Binder design against a bacterial isoprenyl transferase

Target sequence: MSNEKELRIERLKEEFFRLGNVPRHVAIIMDGNGRWAKARGLSVKEGHSAGVKAAKAVVKLAREAGVEVLTLYTFSVQNWKRPQFEIGALMKLLSDSAFGEVDELVREGVKVRVSGDLAGLPFAQRKALNMVISRTSAGDKLVLNLALNYGAREEILRATRRIAERASKGELTPKDIDESLFDENLYTAGLPDPDLLIRTSGELRVSNFLLWQIAYAEFYISELLWPDFDSEEFYRALVEFGKRDRRFGGREE

Starting binder, a 63-residue minibinder: MRPGVTKEEVERLSRELEKAILDGDADKVQAVARELDDADPAALERVLNRYPFIVVLGLPWSN

Predicted structure:
């Protein structure tokens, strides 16, 4: 089984690189941690931890595949409860793999940024994110864009208010408002729009994620729960994208 | 470091924060992180640098 899986992965990689259509920006809705844990008789926290491991792995996969931007829609951890038994052992397992993680991101050329209301995050998270963003700012091989405390409708309203403020100050007029100006006022300013949107858990919906930016994205709906999302499934999504892009790219009139 | 704060107090807060992070005690993480930041922001950064993904992704958000 392991050897057969490895052969499938190598074929998918070969096909992906042969197709030559690398998505510039992959955006992922990481769904299914809770269901994954429930199916195994595990805690919600154990499901979240498995989901974090899968997220770390996909960052490496995206960088290796030549993706320019990876956006991860990180759902709130509000479903976690304060445990009555020691959870420190589980967190210690996560921290051992995370030791030197910022240094690893720096070595790998990963630049971290955030889409969302960073000021609205809890204090420790804001401090940790600001530190990671600052330390990775010179990264030039992959932008890792974390959607934290994010909603697309809220983002559009924020952009609208920012533009309205400038107009009220005489800095622009209604005729100045075009896609480029609007893009500059989104959290994703400076990034190409997503070409590929992946959602796990078999759910076909957008869930208030990047509504403006995904207008022309190809969708890939994986039946896998997020902790089961691996290199095989990642390359299946990329291969399918490569095939779709060629079919539609030929319809330019 | 804030004037009037000892190195021993900063070290105590740093250890307390690290324990709270590893225990997954989100409320205590927030309280101690604020106290440590007020005392010595550089010390807070040193602790958070060791556990960035646990703090961001592994701890529940408190209200």
């Amino acid at each position: 089984m392991s050897n057969e899986k490895e052969l499938r992965i190598e074929r998918l990689k070969e096909e992906f690189f042969r197709l030559g259509n690398v998505p510039r920006h992959v955006a992922i809705i990481m769904d299914g941690n809770g269901r994954w844990a429930k199916a195994r008789g595990l805690s919600v926290k154990e499901g979240h931890s498995a989901g974090v491991k899968a997220a770390k792995a996909v960052v490496k996969l995206a960088r290796e595949a030549g993706v320019e931007v990876l956006t991860l829609y990180t759902f709130s951890v509000q479903n976690w409860k304060r445990p009555q038994f020691e959870i420190g052992a589980l967190m210690k397992l996560l921290s051992d793999s995370a030791f030197g993680e910022v240094d690893e991101l720096v070595r790998e050329g990963v630049k971290v940024r955030v889409s969302g209301d960073l000021a609205g995050l809890p204090f420790a998270q804001r401090k940790a994110l600001n530190m990671v963003i600052s330390r990775t700012s010179a990264g030039d091989k992959l932008v890792l864009n974390l959607a934290l405390n994010y909603g697309a409708r809220e983002e559009i309203l924020r952009a609208t208010r920012r533009i309205a403020e400038r107009a009220s100050k005489g800095e622009l007029t209604p005729k100045d408002i075009d896609e480029s100006l609007f893009d500059e006022n989104l959290y994703t300013a400076g990034l190409p729009d997503p070409d590929l949107l992946i959602r796990t858990s078999g759910e076909l919906r957008v869930s208030n994620f990047l509504l403006w930016q995904i207008a022309y994205a190809e969708f890939y709906i994986s039946e896998l729960l997020w902790p089961d999302f691996d290199s095989e499934e990642f390359y299946r999504a990329l291969v399918e994208f490569g095939k779709r892009d060629r079919r539609f790219g030929g319809r330019e009139e | 470091m804030r004037p009037g704060v000892t190195k021993e107090e900063v070290e105590r807060l740093s250890r307390e924060l690290e324990k709270a992070i590893l225990d997954g005690d989100a409320d205590k993480v927030q309280a101690v992180a604020r106290e440590l930041d007020d005392a010595d922001p550089a010390a807070l950064e040193r602790v958070l640098n060791r556990y960035p993904f646990i703090v961001v992704l592994g701890l529940p958000w408190s209200n």

All structures and binding outcomes here were computed, not measured.

1. The first candidate made the swaps Asn49Gln, Phe53Tyr and Val56Lys in helix 3 of the starting binder, the initial reference. Predicted binding was weaker. In a different pose, Gln49 lost the hydrogen bond to target Arg135, Tyr53 left target Glu101 and Leu105, and Lys56 left target Leu129. Added polarity may have suited these leucine contacts poorly.

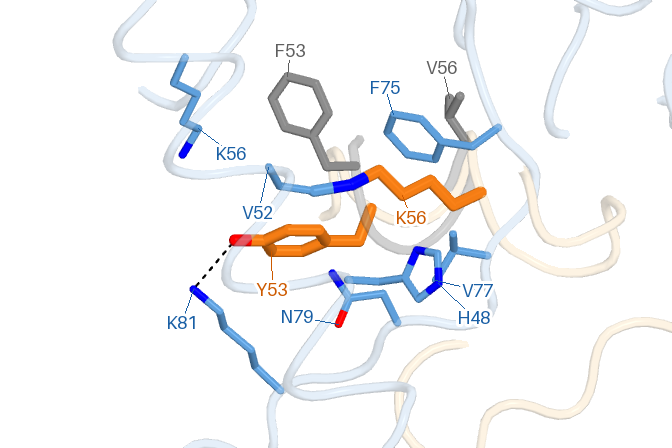
Val56Lys and Phe53Tyr near target His48, Val52 and Lys56, with the old binder laid onto the new pose (old side chains gray, new ones orange, target residues blue). Here and below, any dashes link polar atoms that lie close in one sampled model; a bond that most other predictions lack is treated as absent in the text.

2. With Asp27Ala, Ile54Gln and Trp61Leu, the modelled interface deteriorated. No reliable pose emerged. Ile54 had rested against target Met91, Leu94 and Ser95, and Trp61 against target Ser76, Val77, Leu121, Pro122 and Asn149. Asp27 had no lasting contact, making the other swaps likelier causes.

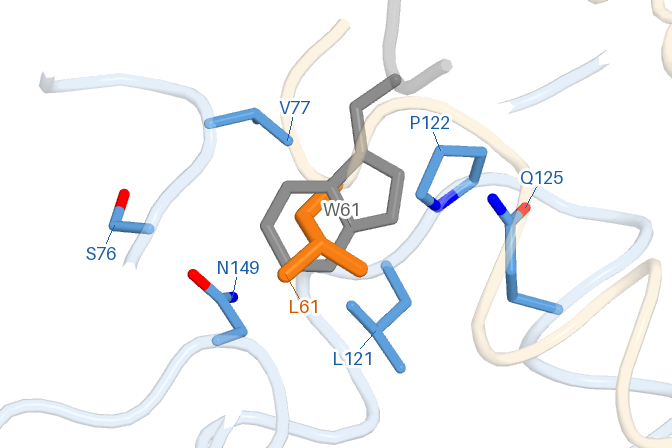
Trp61Leu beside target Val77, Leu121, Pro122 and Asn149.

3. Asp25Ser, Ile54Arg and Leu59Met decreased predicted affinity. The binder again could not be placed with confidence. Asp25 and Leu59 had contributed little contact, so a charged arginine in the largely nonpolar site by target Met91 and Leu94 was the main suspect.

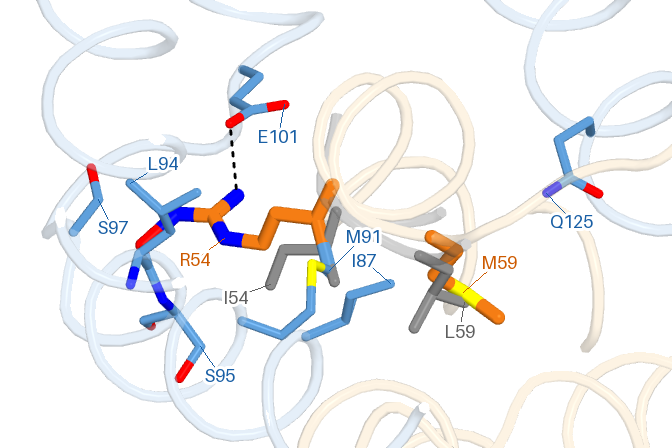
Ile54Arg and Leu59Met with target Met91, Leu94, Ser95 and Gln125.

4. Combining Ala33Phe, Asp37Ser and Leu59Ala made predicted binding far weaker. The pose was uncertain. In the reference, Ala33 and Asp37 of helix 2 both lay against target Phe123, and Asp37 formed a salt bridge with target Lys127. Phenylalanine may have crowded this spot, while serine could not supply the charge.

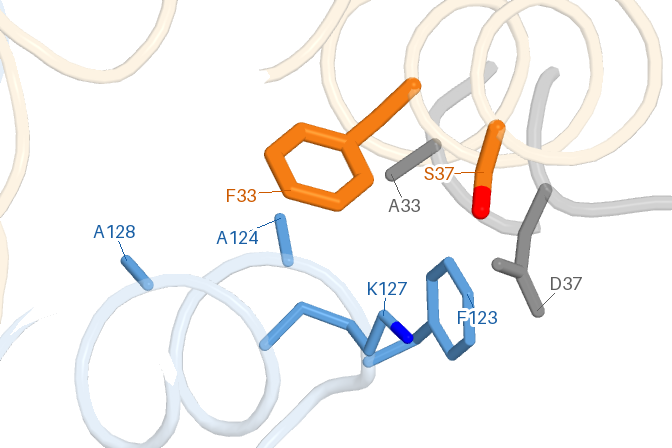
Ala33Phe and Asp37Ser near target Phe123 and Lys127.

5. The next candidate carried Ala33Ser, Pro52Lys and Leu57Lys, and the modelled interface deteriorated sharply. No dependable pose was found. Ala33 had touched target Phe123, Pro52 target Val102 and Val132, and Leu57 target Val52. Each swap put a polar or charged group against nonpolar partners, a plausible shared cause.

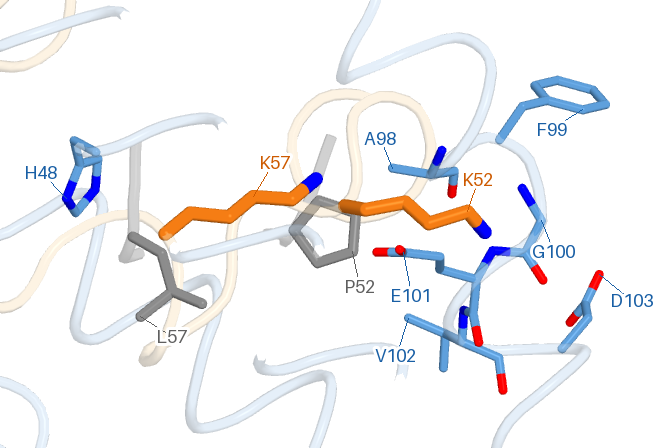
Leu57Lys and Pro52Lys near target His48, Glu101 and Val102, with the candidate laid onto the earlier pose.

6. Asp23Trp, Asn49Tyr and Pro60Ile left predicted affinity about the same. Trp23 settled against target Ile87, and Tyr49 reached target Val102 and hydrogen-bonded to target Asp103 instead of Arg135. Ile60, however, lost proline's contact with target Trp80, and binder Ile54 slipped off target Met91 and Ser95. Gains and losses apparently cancelled, and the reference stayed.

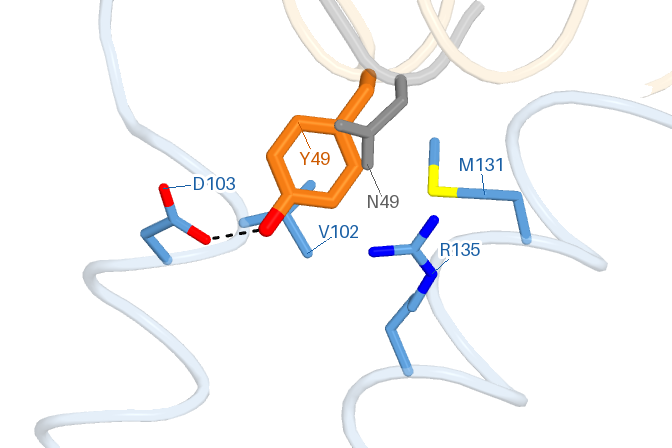
Asn49Tyr among target Val102, Asp103, Met131 and Arg135.

7. Predicted binding was weaker with Asp23Leu, Val56Arg and Leu59Ala. The model gave no trustworthy pose. Asp23 and Leu59 had only grazed the target, whereas Val56 had sat against target Leu129, where a long, charged side chain probably fitted poorly.

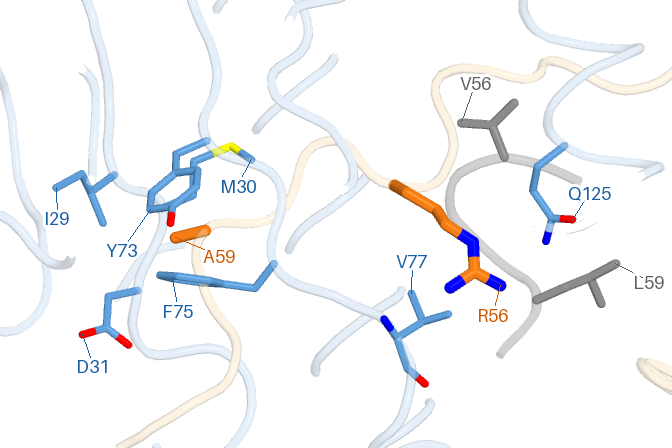
Val56Arg and Leu59Ala near target Phe75, Val77 and Gln125, with the candidate laid onto the earlier pose.

8. Thr6Ser, Gly58Ala and Trp61Phe improved the modelled interface, and this candidate became the reference. Ser6 stayed clear of the target, and Ala58 only brushed it. Phe61 kept target Leu121 and Pro122 but gave up tryptophan's other contacts. The contacts did not explain the gain, though alanine may have steadied helix 3 better than flexible glycine.

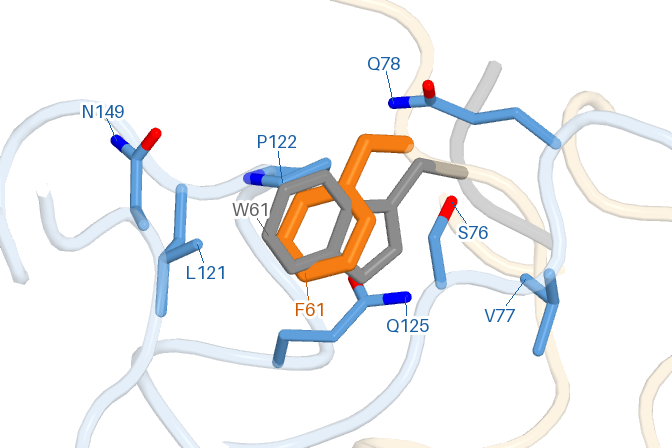
Trp61Phe beside target Val77, Leu121, Pro122 and Asn149.

9. After Leu22Asn, Val29Ile and Phe61Tyr, predicted binding was essentially unchanged, so the reference was kept. The pose shifted: Asn22 lost leucine's contact with target Met91, Ile29 still just skimmed target Ala124, and Tyr61 held target Pro122 but not Leu121. These losses seemed tolerable.

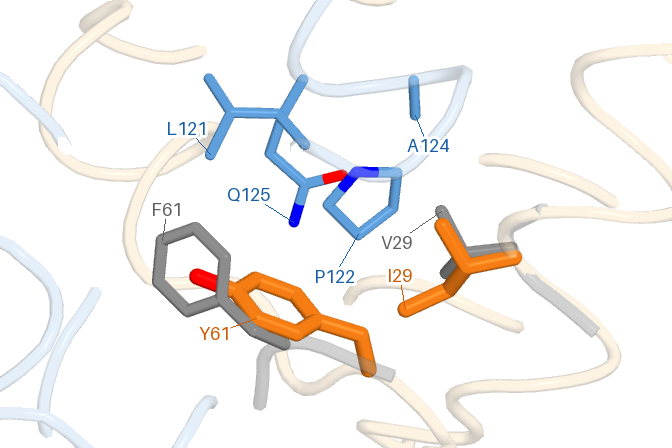
Phe61Tyr and Val29Ile near target Leu121, Pro122 and Ala124, with the old binder laid onto the new pose.

10. Predicted affinity decreased with Leu22Asp, Gln30Glu and Leu59Tyr. In a shifted pose, Asp22 met target Lys92 instead of Met91, and Tyr59 hardly reached the target. Glu30 kept hydrogen bonds to the target backbone at Phe123 and Ala124 but lost the one to target Gln125, perhaps because glutamate lacks glutamine's side-chain donor.

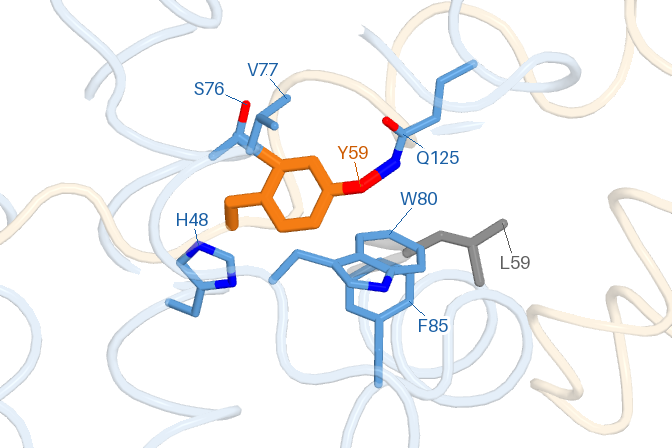
Leu59Tyr near target His48, Val77 and Trp80, with the old binder laid onto the new pose.

11. Glu18Lys, Arg50Lys and Pro52Phe made predicted binding far stronger, and all were carried into a new reference. Proline had touched target Val102 and Val132; Phe52 also reached target Leu105, Ala128, Leu129 and Leu146, apparently filling a hydrophobic pocket. Its backbone, now with the NH that proline lacks, hydrogen-bonded to target Glu101. As the pose shifted, binder Asn49 traded its bond to target Arg135 for backbone pairing with target Glu101 and Val102. Lys50, where arginine had no steady partner, bonded to the backbone of target Ser97, while Lys18 stayed out of contact. Phe52 looked like the main contributor but was not tested alone.

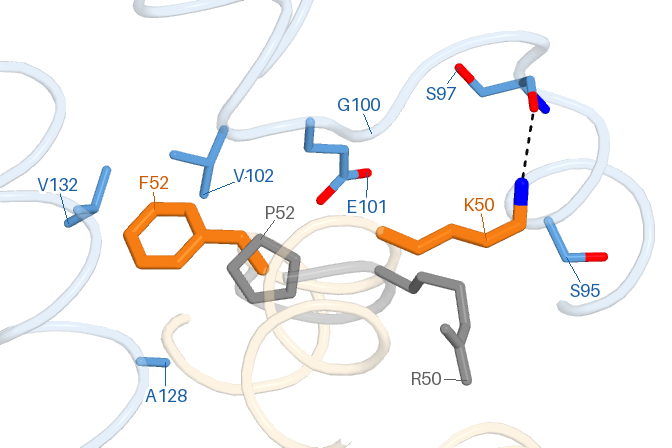
Pro52Phe and Arg50Lys among target Ser97, Glu101, Val102 and Val132.

12. With Val10Ile, Arg34Glu and Ile54Lys, predicted affinity decreased steeply. Ile10 lay outside the interface, and Glu34 stayed on target Phe123 while removing a positive charge near target Arg126. Lys54 lost isoleucine's contact with target Met91. As with glutamine and arginine here, a polar replacement seemed the likeliest liability.

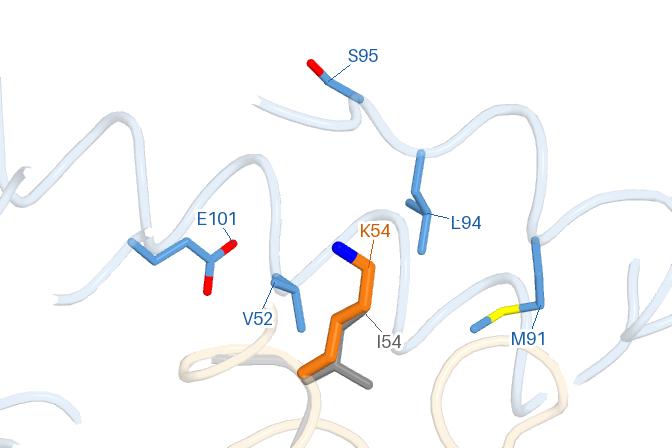
Ile54Lys near target Val52, Met91 and Glu101.

13. The modelled interface deteriorated greatly under Leu44Tyr, Lys50His and Phe52Val. Val52 kept the backbone bond to target Glu101 but no longer reached target Leu105, Ala128, Leu129 or Leu146, suggesting that side-chain bulk mattered. His50 lost the bond to target Ser97, and Tyr44 exchanged contact with target Phe123 for a hydrogen bond to the backbone of target Ala124.

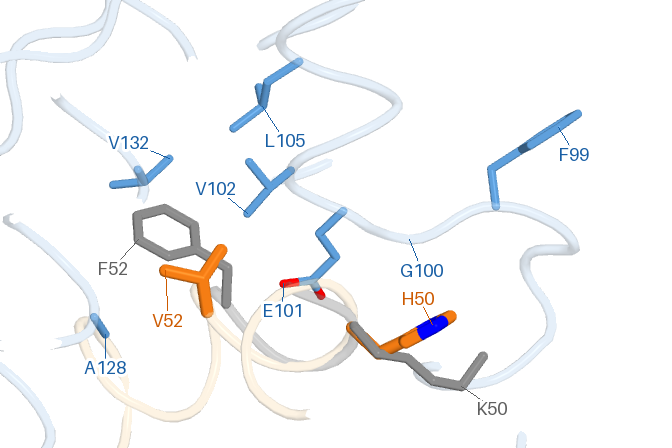
Phe52Val and Lys50His among target Glu101, Val102, Leu105 and Val132.

14. Tyr51Lys, Val56Leu and Phe61Arg gave much weaker predicted binding. Lys51 left target Ser95, Arg61 abandoned target Leu121, Pro122 and Asn149, and neighboring Pro60 came off target Trp80. Leu56 kept target Leu129 and added Leu148, so replacing aromatic rings with positive charges was the more probable cause.

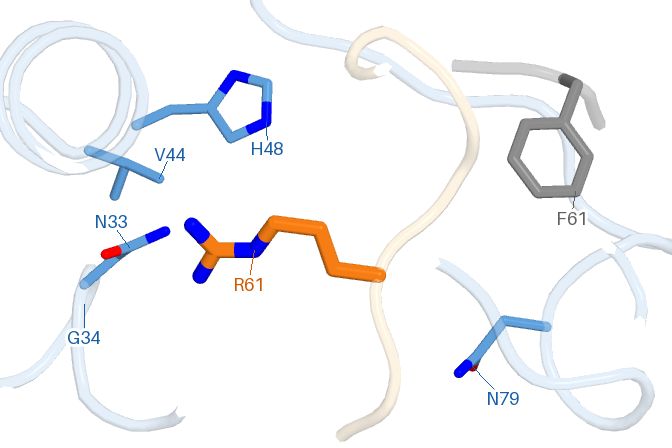
Phe61Arg near target Asn33, His48 and Asn79, with the old binder laid onto the new pose.

15. Gly24Gln, Gln30Ser and Asp37Leu decreased predicted affinity. Gln24 gained hydrogen bonds to target Lys45, His48 and Ser49. But Ser30, seemingly too short, lost glutamine's bonds to target Phe123, Ala124 and Gln125, and Leu37 forfeited the salt bridge with target Lys127. The losses on helix 2 appeared to outweigh the gains.

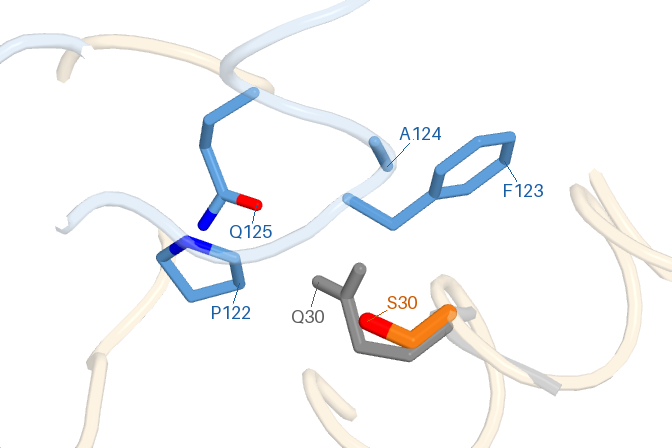
Gln30Ser beside target Pro122, Phe123, Ala124 and Gln125.

16. Under Glu45Asp, Tyr51Phe and Phe61Tyr, the modelled interface held about level, and the reference stood. Asp45 and Phe51 loosened their contacts with target Met131 and Ser95, respectively. Tyr61 kept target Leu121 and Pro122 and exchanged target Asn149 for Val77 and Gln78, again suggesting room for either ring.

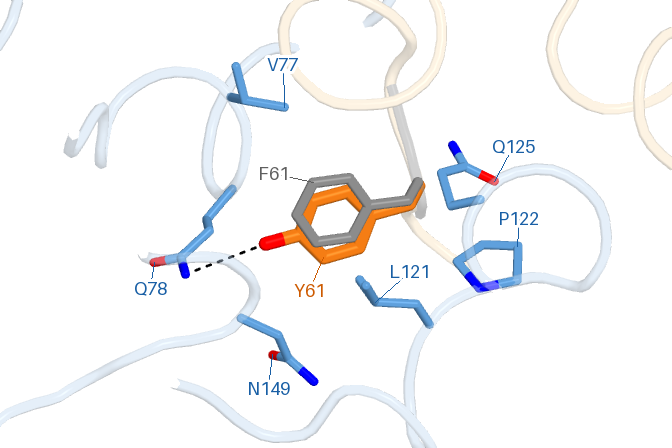
Phe61Tyr among target Val77, Gln78, Leu121 and Pro122.

The best design was candidate 11, carrying Thr6Ser, Glu18Lys, Arg50Lys, Pro52Phe, Gly58Ala and Trp61Phe. Its interface was modelled with confidence, and its predicted binding was far stronger than the starting binder's.

Final sequence: MRPGVSKEEVERLSRELKKAILDGDADKVQAVARELDDADPAALERVLNKYFFIVVLALPFSN

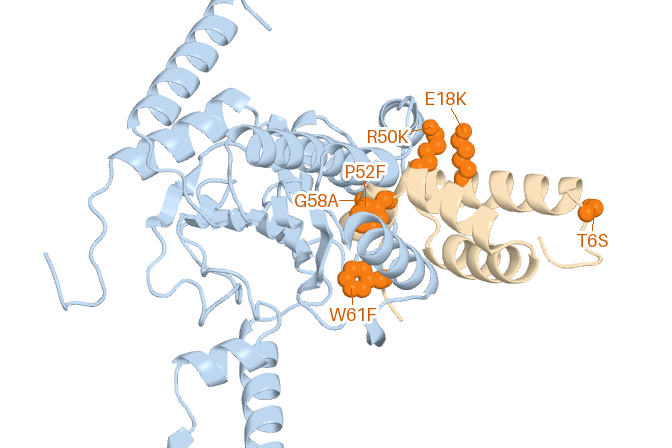
The final complex, with the target pale blue, the binder pale orange and side chains that differ from the start as orange spheres.

Although no swap was tested alone, the predictions favored a hydrophobic face on binder helix 3. This meant a large aromatic at position 52 for the pocket lined by target Val102, Leu105, Leu129 and Val132, with Phe53 against target Leu105, Ile54 against target Met91 and Val56 against target Leu129. Backbone bonds from binder positions 49, 52 and 53 to target Glu101, and from Lys50 to target Ser97, accompanied this packing.

On helix 2, they favored Gln30 for hydrogen bonds to target Phe123 through Gln125, a small nonpolar Ala33 against target Phe123, and an acidic Asp37 for target Lys127. At binder position 61, phenylalanine or tyrosine suited target Leu121 and Pro122. The changes to avoid, by these predictions, were positive charges at binder positions 51, 52, 54, 56, 57 and 61, a polar or small side chain in place of Ile54 or Phe52, respectively, and the loss of Gln30 or Asp37.